Fitting a nanobody to the antirestriction protein ArdR

The site on the bacterial antirestriction protein ArdR mixes aromatic side chains with acidic and basic ones, spread over strands, loops and helices. A binder has to cover the greasy parts without stranding a polar group away from both water and a partner. No binding measurements enter this account, and every structure and outcome is a prediction.

Target: MQFKKKIADEFRQNERPDLKGGVVVIFENEVSGWMNELRDPQHWEPGCVAIDENNKMWLAVGGNPYDGAMEWRKIPEARIARK

Starting nanobody: QVQLVESGGGLVQAGDSLRLSCAASGRTSSINSMAWFRQAPGKEREFVAAINFIADKTYYADSVRGRFTISKDNAKNTVNLRMNSLKSEDTAIYYCAADDSAYGKPNYRDDWFAYWGQGTQVTVSS

Predicted starting complex, target first:
Amino acid sequence: MQFKKKIADEFRQNERPDLKGGVVVIFENEVSGWMNELRDPQHWEPGCVAIDENNKMWLAVGGNPYDGAMEWRKIPEARIARK
Amino acid sequence: QVQLVESGGGLVQAGDSLRLSCAASGRTSSINSMAWFRQAPGKEREFVAAINFIADKTYYADSVRGRFTISKDNAKNTVNLRMNSLKSEDTAIYYCAADDSAYGKPNYRDDWFAYWGQGTQVTVSS
């Protein structure tokens, strides 16, 4: 999960600073895409991680690669919140 | 907003090749994915190929894999579809589509795309 946050931060800062808001989506430690808001889990393979500008994360769960995921499940932030 | 214009359609014989182009204009910096769909008479519109500009990945329907190639020309805001080994079942109106989101899934649907061209006819005679 920490490597995925770093990948997303680097993408927003260096590759596409023009893309404001939304979520950067990571699959197997590579940027897989971007959406202007968190939505439509069925557009993504299960195992994708969506990361917003505040480094909140959701995991695409359920379904299968052909039909896409069934939901975005929020990933707990307990270690981040210790600041 | 975004306007898409397809070109390159026509009448060809089975086994021939053809190259379609889709030129984007307007707010093109907001486009993060583009795709080709096609619709034969009496059939539903079906996915052909897509390109995810964020991941630099391409995706193909099984019926065209190995015969068709989607590519982007960054200098022209243009996406191309090179169609080799054409068959009569490839006869259809081919539509270019685009969206501000870029998705990470191999099977694409037409309701994923906000912008559409008017289509270009491809006819493959036997």

Numbering runs sequentially along each chain, with no antibody scheme. All substitutions were in the nanobody, each variant being built on and compared with the best design so far.

1. Changing A to Y at position 55, A to H at 102 and W to S at 112 gave much lower predicted affinity. In CDR2, A55 had rested against target S32. In CDR3, A102 had shared a backbone hydrogen bond with target W34, and W112 had hydrogen-bonded to target H43. The variant had no reliable pose, but crowding two small positions while removing a large ring could explain the loss.

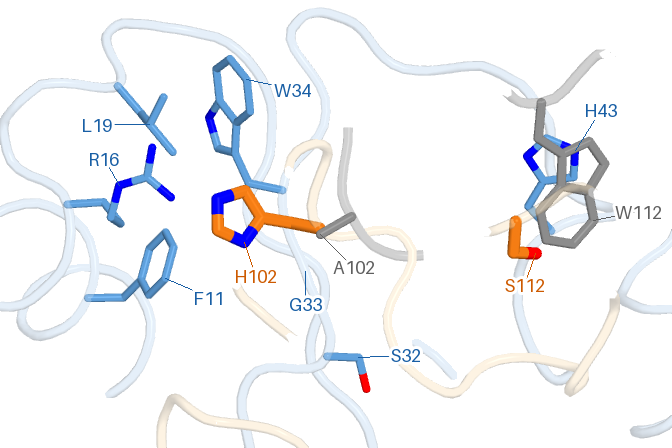
A to H at 102 and W to S at 112 near target W34 and H43, with old side chains gray, new ones orange and target residues blue. Only one of the repeated predictions is pictured each time, with dashes for its possible hydrogen bonds; some don't hold up in repeat predictions, and the text doesn't count them.

2. S to D at position 101 with G to N at 104 was predicted to be harmful. These CDR3 residues had lain by different patches: S101 hydrogen-bonded to target R39, and G104 grazed target S32 and H43 through E45. No dependable pose emerged to show which substitution was responsible.

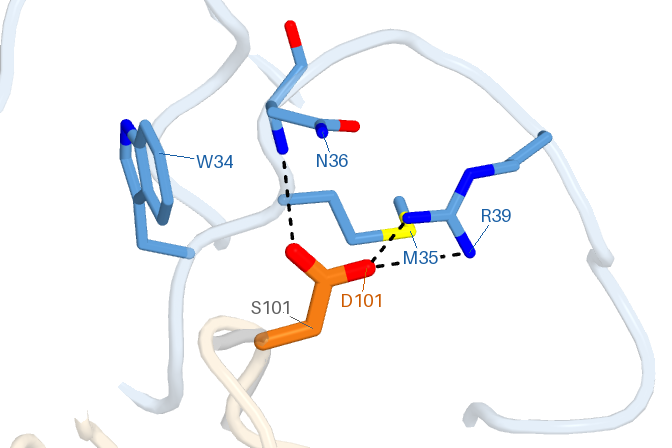
S to D at 101, with target M35 and R39.

3. K to I at position 105, in CDR3, left predicted affinity about the same. The lysine had lain against target H43, W44, D67 and G68 and hydrogen-bonded to the backbone of Y66. Isoleucine lost that bond but covered much the same patch, suggesting that the charge was dispensable. The starting design stayed.

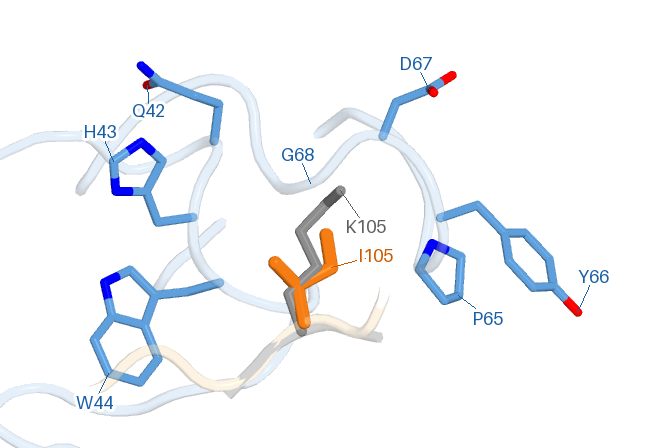
K to I at 105, among target H43, W44 and Y66.

4. N to Q at position 32, in CDR1, was predicted to be harmless, though no improvement. The longer amide traded a hydrogen bond to target R16 for contact with target W34. Binder G104 gained backbone hydrogen bonds to target H43 and E45 while A102 lost its bond to target W34, so gains and losses may have cancelled. The substitution was not kept.

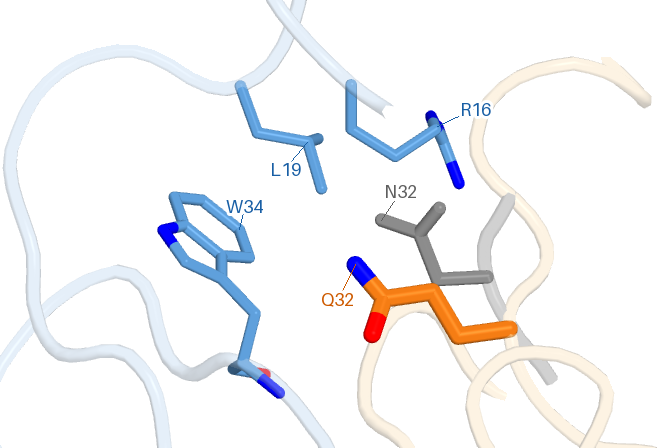
N to Q at 32, with target R16, L19 and W34.

5. With K to V at position 105, predicted affinity was again essentially unchanged. Valine touched target H43, W44 and Y66 without lysine's hydrogen bond, and binder N107 found one to target D67. A compact hydrocarbon seemed adequate here, but the starting design remained the best so far.

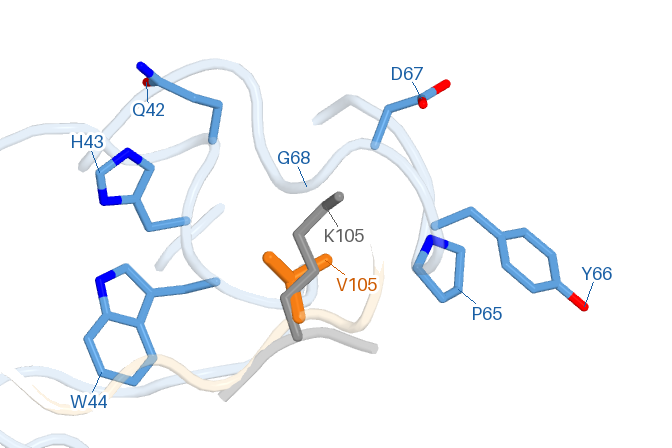
K to V at 105, beside target H43, W44 and Y66.

6. D to N at position 100 and A to Y at 102 together lowered predicted affinity. Binder D100 had only brushed target W34 and N36, whereas A102 had bonded to the W34 backbone. A large ring may not fit where the main chains meet, though the pose was too uncertain to confirm that.

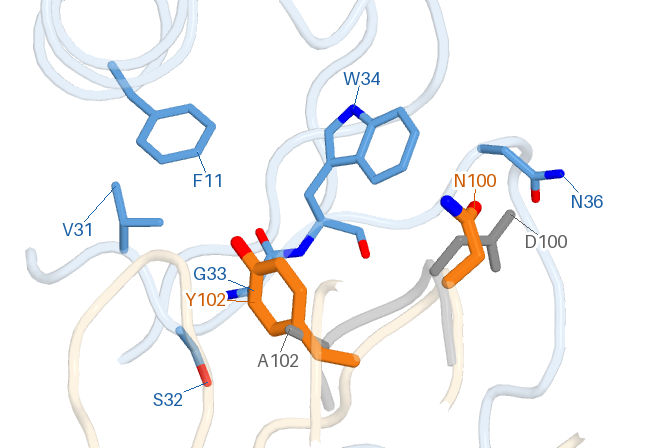
D to N at 100 and A to Y at 102, near target W34 and N36.

7. A to G at position 102, K to I at 105 and P to R at 106 were together predicted to be helpful, and all were carried forward. Proline had scarcely reached the target, but arginine formed a salt bridge with target E45, lay against P65 and Y66, and made a backbone hydrogen bond with P65. I105 stayed by target H43, and G102 gave up the bond to target W34. Elsewhere, binder G104 bonded to the backbone of target H43 and E45, and binder K57 paired with target E30. Arginine was the likeliest contributor, although it was not tested alone.

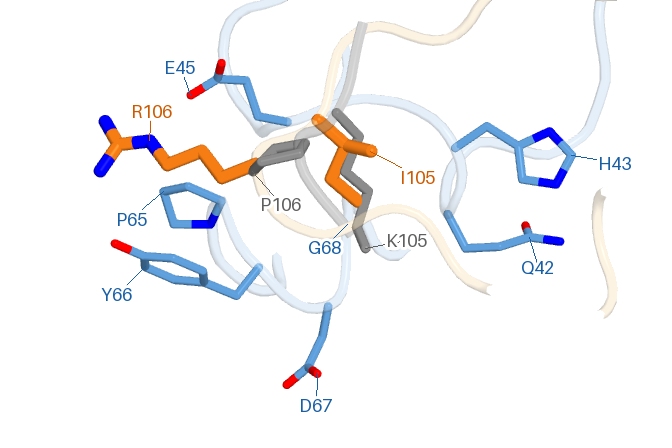
K to I at 105 and P to R at 106, with target H43, E45, P65 and Y66.

8. Predicted affinity fell sharply with K to V at position 57, in CDR2, and R to G at 106. The salt bridges to target E30 and E45 disappeared, and neither replacement held a steady contact. Binder G104 also lost its backbone bonds, hinting that the arginine had helped seat the loop.

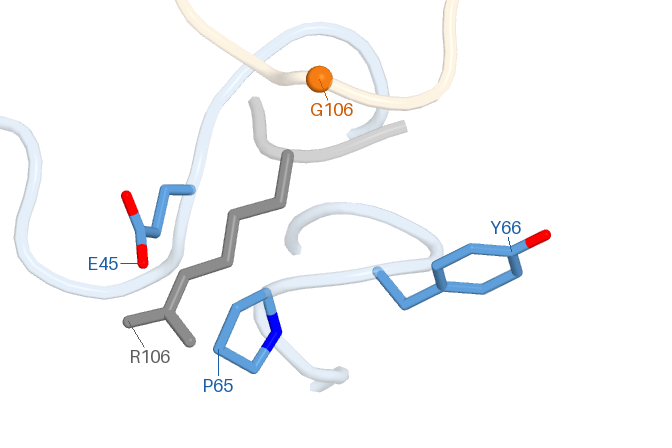
R to G at 106, near target E45, P65 and Y66.

9. S to D at position 101, this time alone, gave higher predicted affinity and was kept. Serine had by now only a marginal contact with target R39, whereas the negative carboxylate formed a salt bridge with it. That cast suspicion on N104 in variant 2, though the background had also changed.

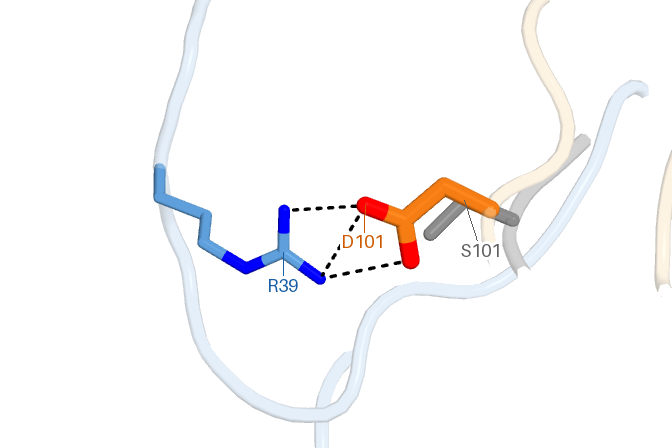
S to D at 101, beside target R39.

10. N to L at position 32, D to S at 101 and R to E at 106 were predicted to be very harmful. Leucine reached target L19 and W34, but serine reduced the R39 salt bridge to a hydrogen bond. Glutamate lost the pairing with target E45, which would be expected to repel it. The lost charge pairs probably outweighed anything leucine offered.

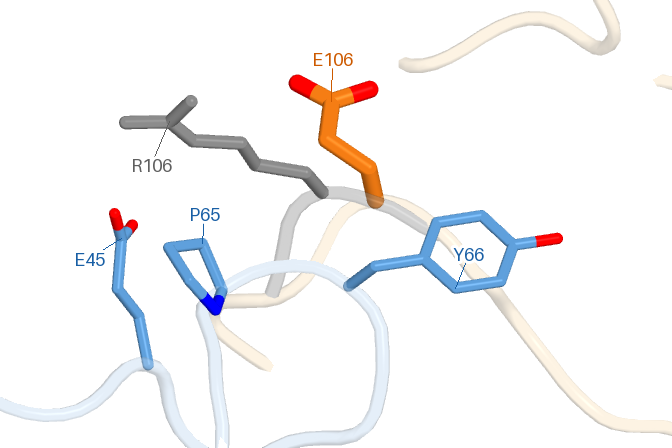
R to E at 106, with target E45, P65 and Y66.

11. Y to F at position 59, in CDR2, plus G to K at 104 left predicted affinity far lower. Position 59 lost its faint contact with target S32. Lysine kept glycine's backbone bonds, paired with target E45 and touched target F27, S32, W44 and C48. These added contacts do not explain the drop, though partly burying a charge may have been costly.

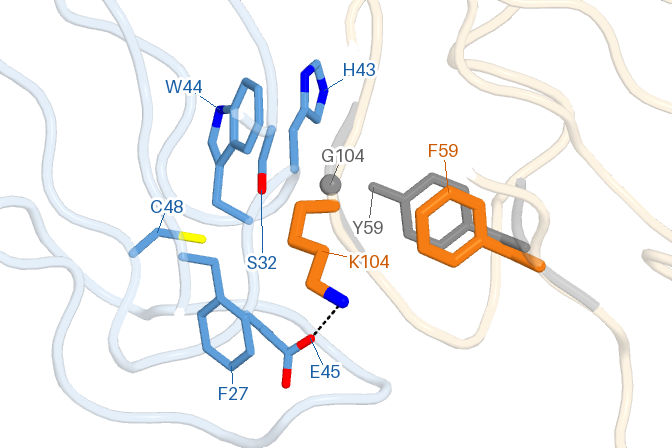
Y to F at 59 and G to K at 104, near target F27, S32, W44 and E45.

12. Substituting N to I at position 52, F to L at 53 and Y to M at 59 was predicted to be strongly harmful. Of these CDR2 residues, only N52 had made a firm contact, a hydrogen bond to the backbone of target S32. Isoleucine's side chain cannot make that bond, a plausible cause, but the variant could not be placed reliably.

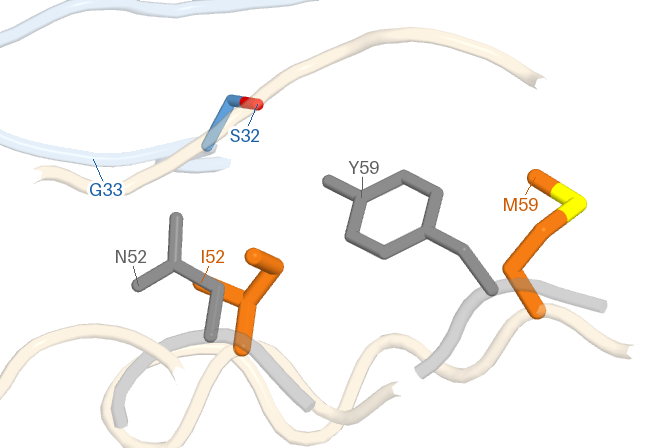
N to I at 52 and Y to M at 59, by target S32 and G33.

13. I to R at position 54 with A to R at 55 made predicted affinity much lower. Binder I54 had nestled against target F11, G33 and W34, and A55 against target V31 and S32. Long, charged side chains probably suit this largely nonpolar patch poorly, and no credible pose was found.

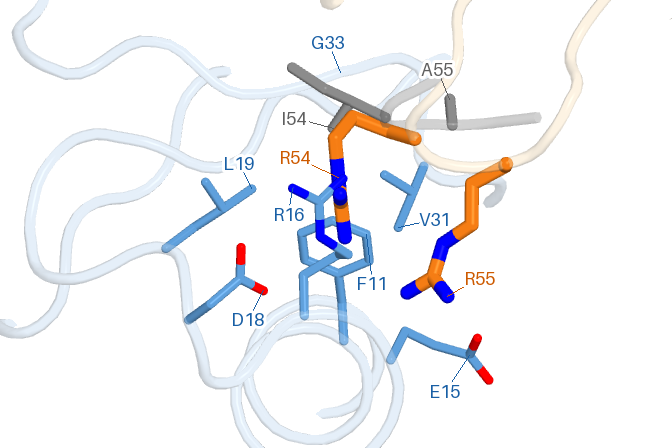
I to R at 54 and A to R at 55, laid onto the earlier design's pose near target F11, R16 and V31.

14. A large fall in predicted affinity followed N to H at position 52, Y to L at 59 and I to N at 105. This replaced the amide bonded to target S32 and put a polar group where isoleucine had met target H43 and Y66. With the pose unresolved, the blame could not be divided.

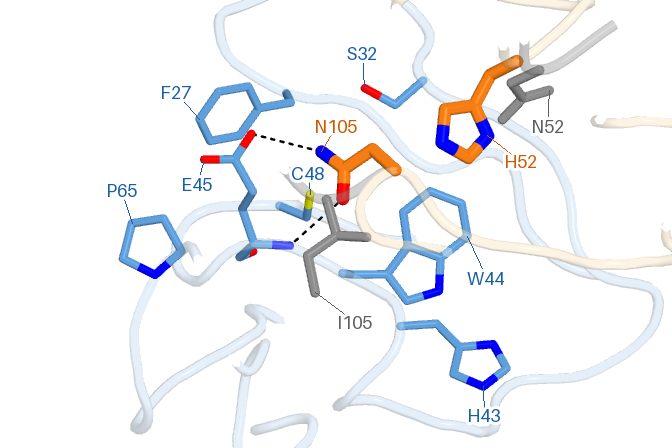
N to H at 52 and I to N at 105, with target S32, H43 and W44.

15. I to T at position 54, D to F at 101 and I to L at 105 were predicted to be very harmful as a set. Threonine offered less hydrocarbon to target F11 and W34, and phenylalanine could not form the salt bridge with target R39. The pose was uncertain, so little could be concluded about leucine near target H43.

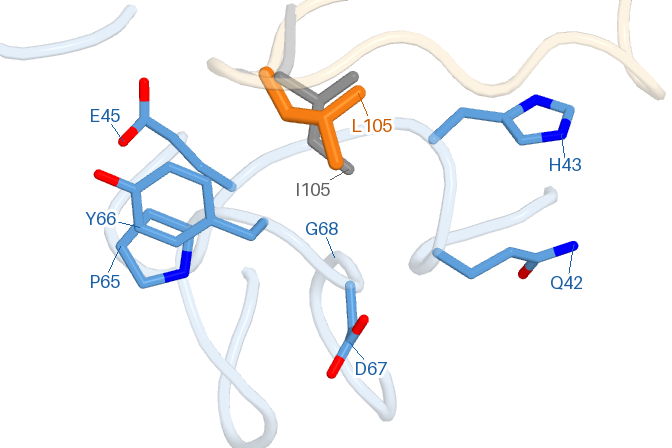
I to L at 105, among target H43, Y66 and D67.

16. G to D at position 104 and N to D at 107, both in CDR3, gave far lower predicted affinity. D104 kept the backbone bonds and added a hydrogen bond to target S32, but brought its negative charge close to target E45. D107 largely lost asparagine's contact with target Y66. Repulsion may have contributed, although the oppositely charged lysine at 104 had also appeared in a poor variant, so size may matter too.

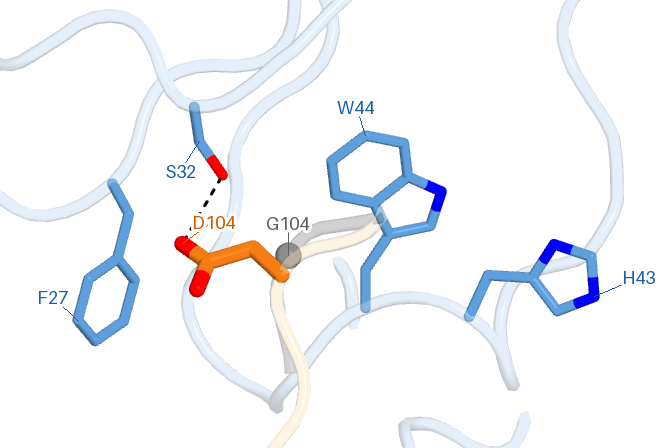
G to D at 104, with target F27, S32, H43 and W44.

17. N to Q at position 32 with Y to F at 108, in CDR3, raised predicted affinity, and both were carried forward. Asparagine had only skimmed target R16, while glutamine reached the backbone of target W34 with a hydrogen bond. Binder I54 gained contact with target R16 and L19, and binder K57 swapped its salt bridge for a hydrogen bond to target S32. Neither residue at 108 steadily touched the target.

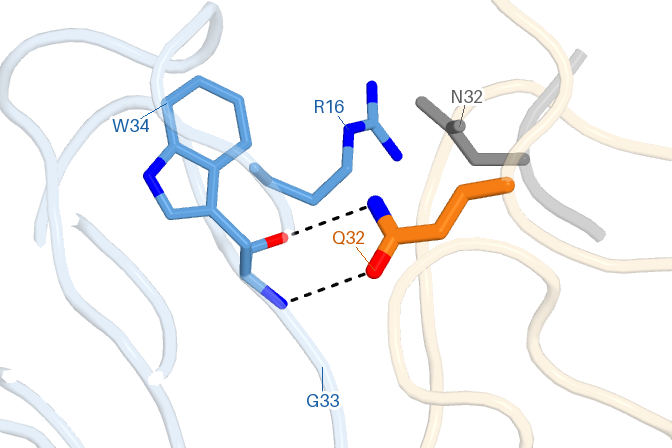
N to Q at 32, near target R16, G33 and W34.

18. Changing Q back to N at position 32 was predicted to be strongly harmful. The shorter amide held no steady contact, and binder I54 and K57 lost their contacts with target R16 and S32, respectively. This isolated glutamine's value in this background, although it had made little difference in variant 4.

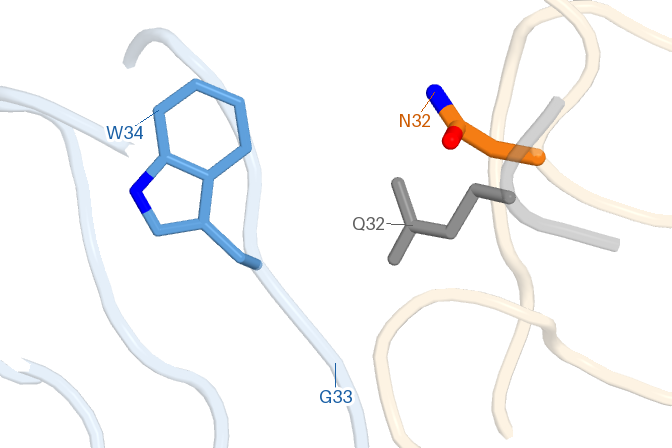
Q to N at 32, beside target G33 and W34.

The best design overall was variant 17, with a confidently modelled interface and much higher predicted affinity than the start. It carried Q32, D101, G102, I105, R106 and F108.

Final nanobody: QVQLVESGGGLVQAGDSLRLSCAASGRTSSIQSMAWFRQAPGKEREFVAAINFIADKTYYADSVRGRFTISKDNAKNTVNLRMNSLKSEDTAIYYCAADDDGYGIRNFRDDWFAYWGQGTQVTVSS

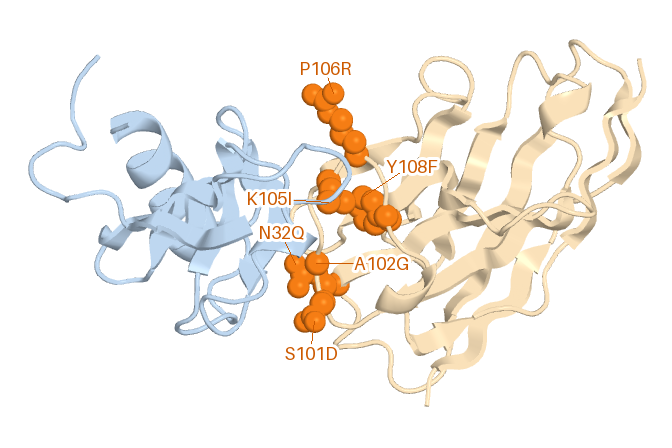
The final complex, with the target pale blue, the binder pale orange and side chains that differ from the start as orange spheres.

Against this target, the predictions favored a CDR3 with matched charges: aspartate at 101 for target R39 and arginine at 106 for target E45. Between them, binder G104 bonded to the backbone of target H43 and E45, while position 105, against target H43 and Y66, tolerated lysine, isoleucine or valine. Binder Y103 and W112 also leaned on target H43.

Outside CDR3, they favored glutamine at 32, long enough to reach the backbone of target W34. The best design also retained N52 for the backbone of target S32, nonpolar I54 for target F11, L19 and W34, and small A55 beside target V31. The best-supported choices were D101 and Q32, since each was tested alone.

The predictions argued against bulky residues at 55 and 102, replacing G104 or N52, arginine at 54 and an acid facing target E45. Those warnings came from combined substitutions, so each is less certain on its own.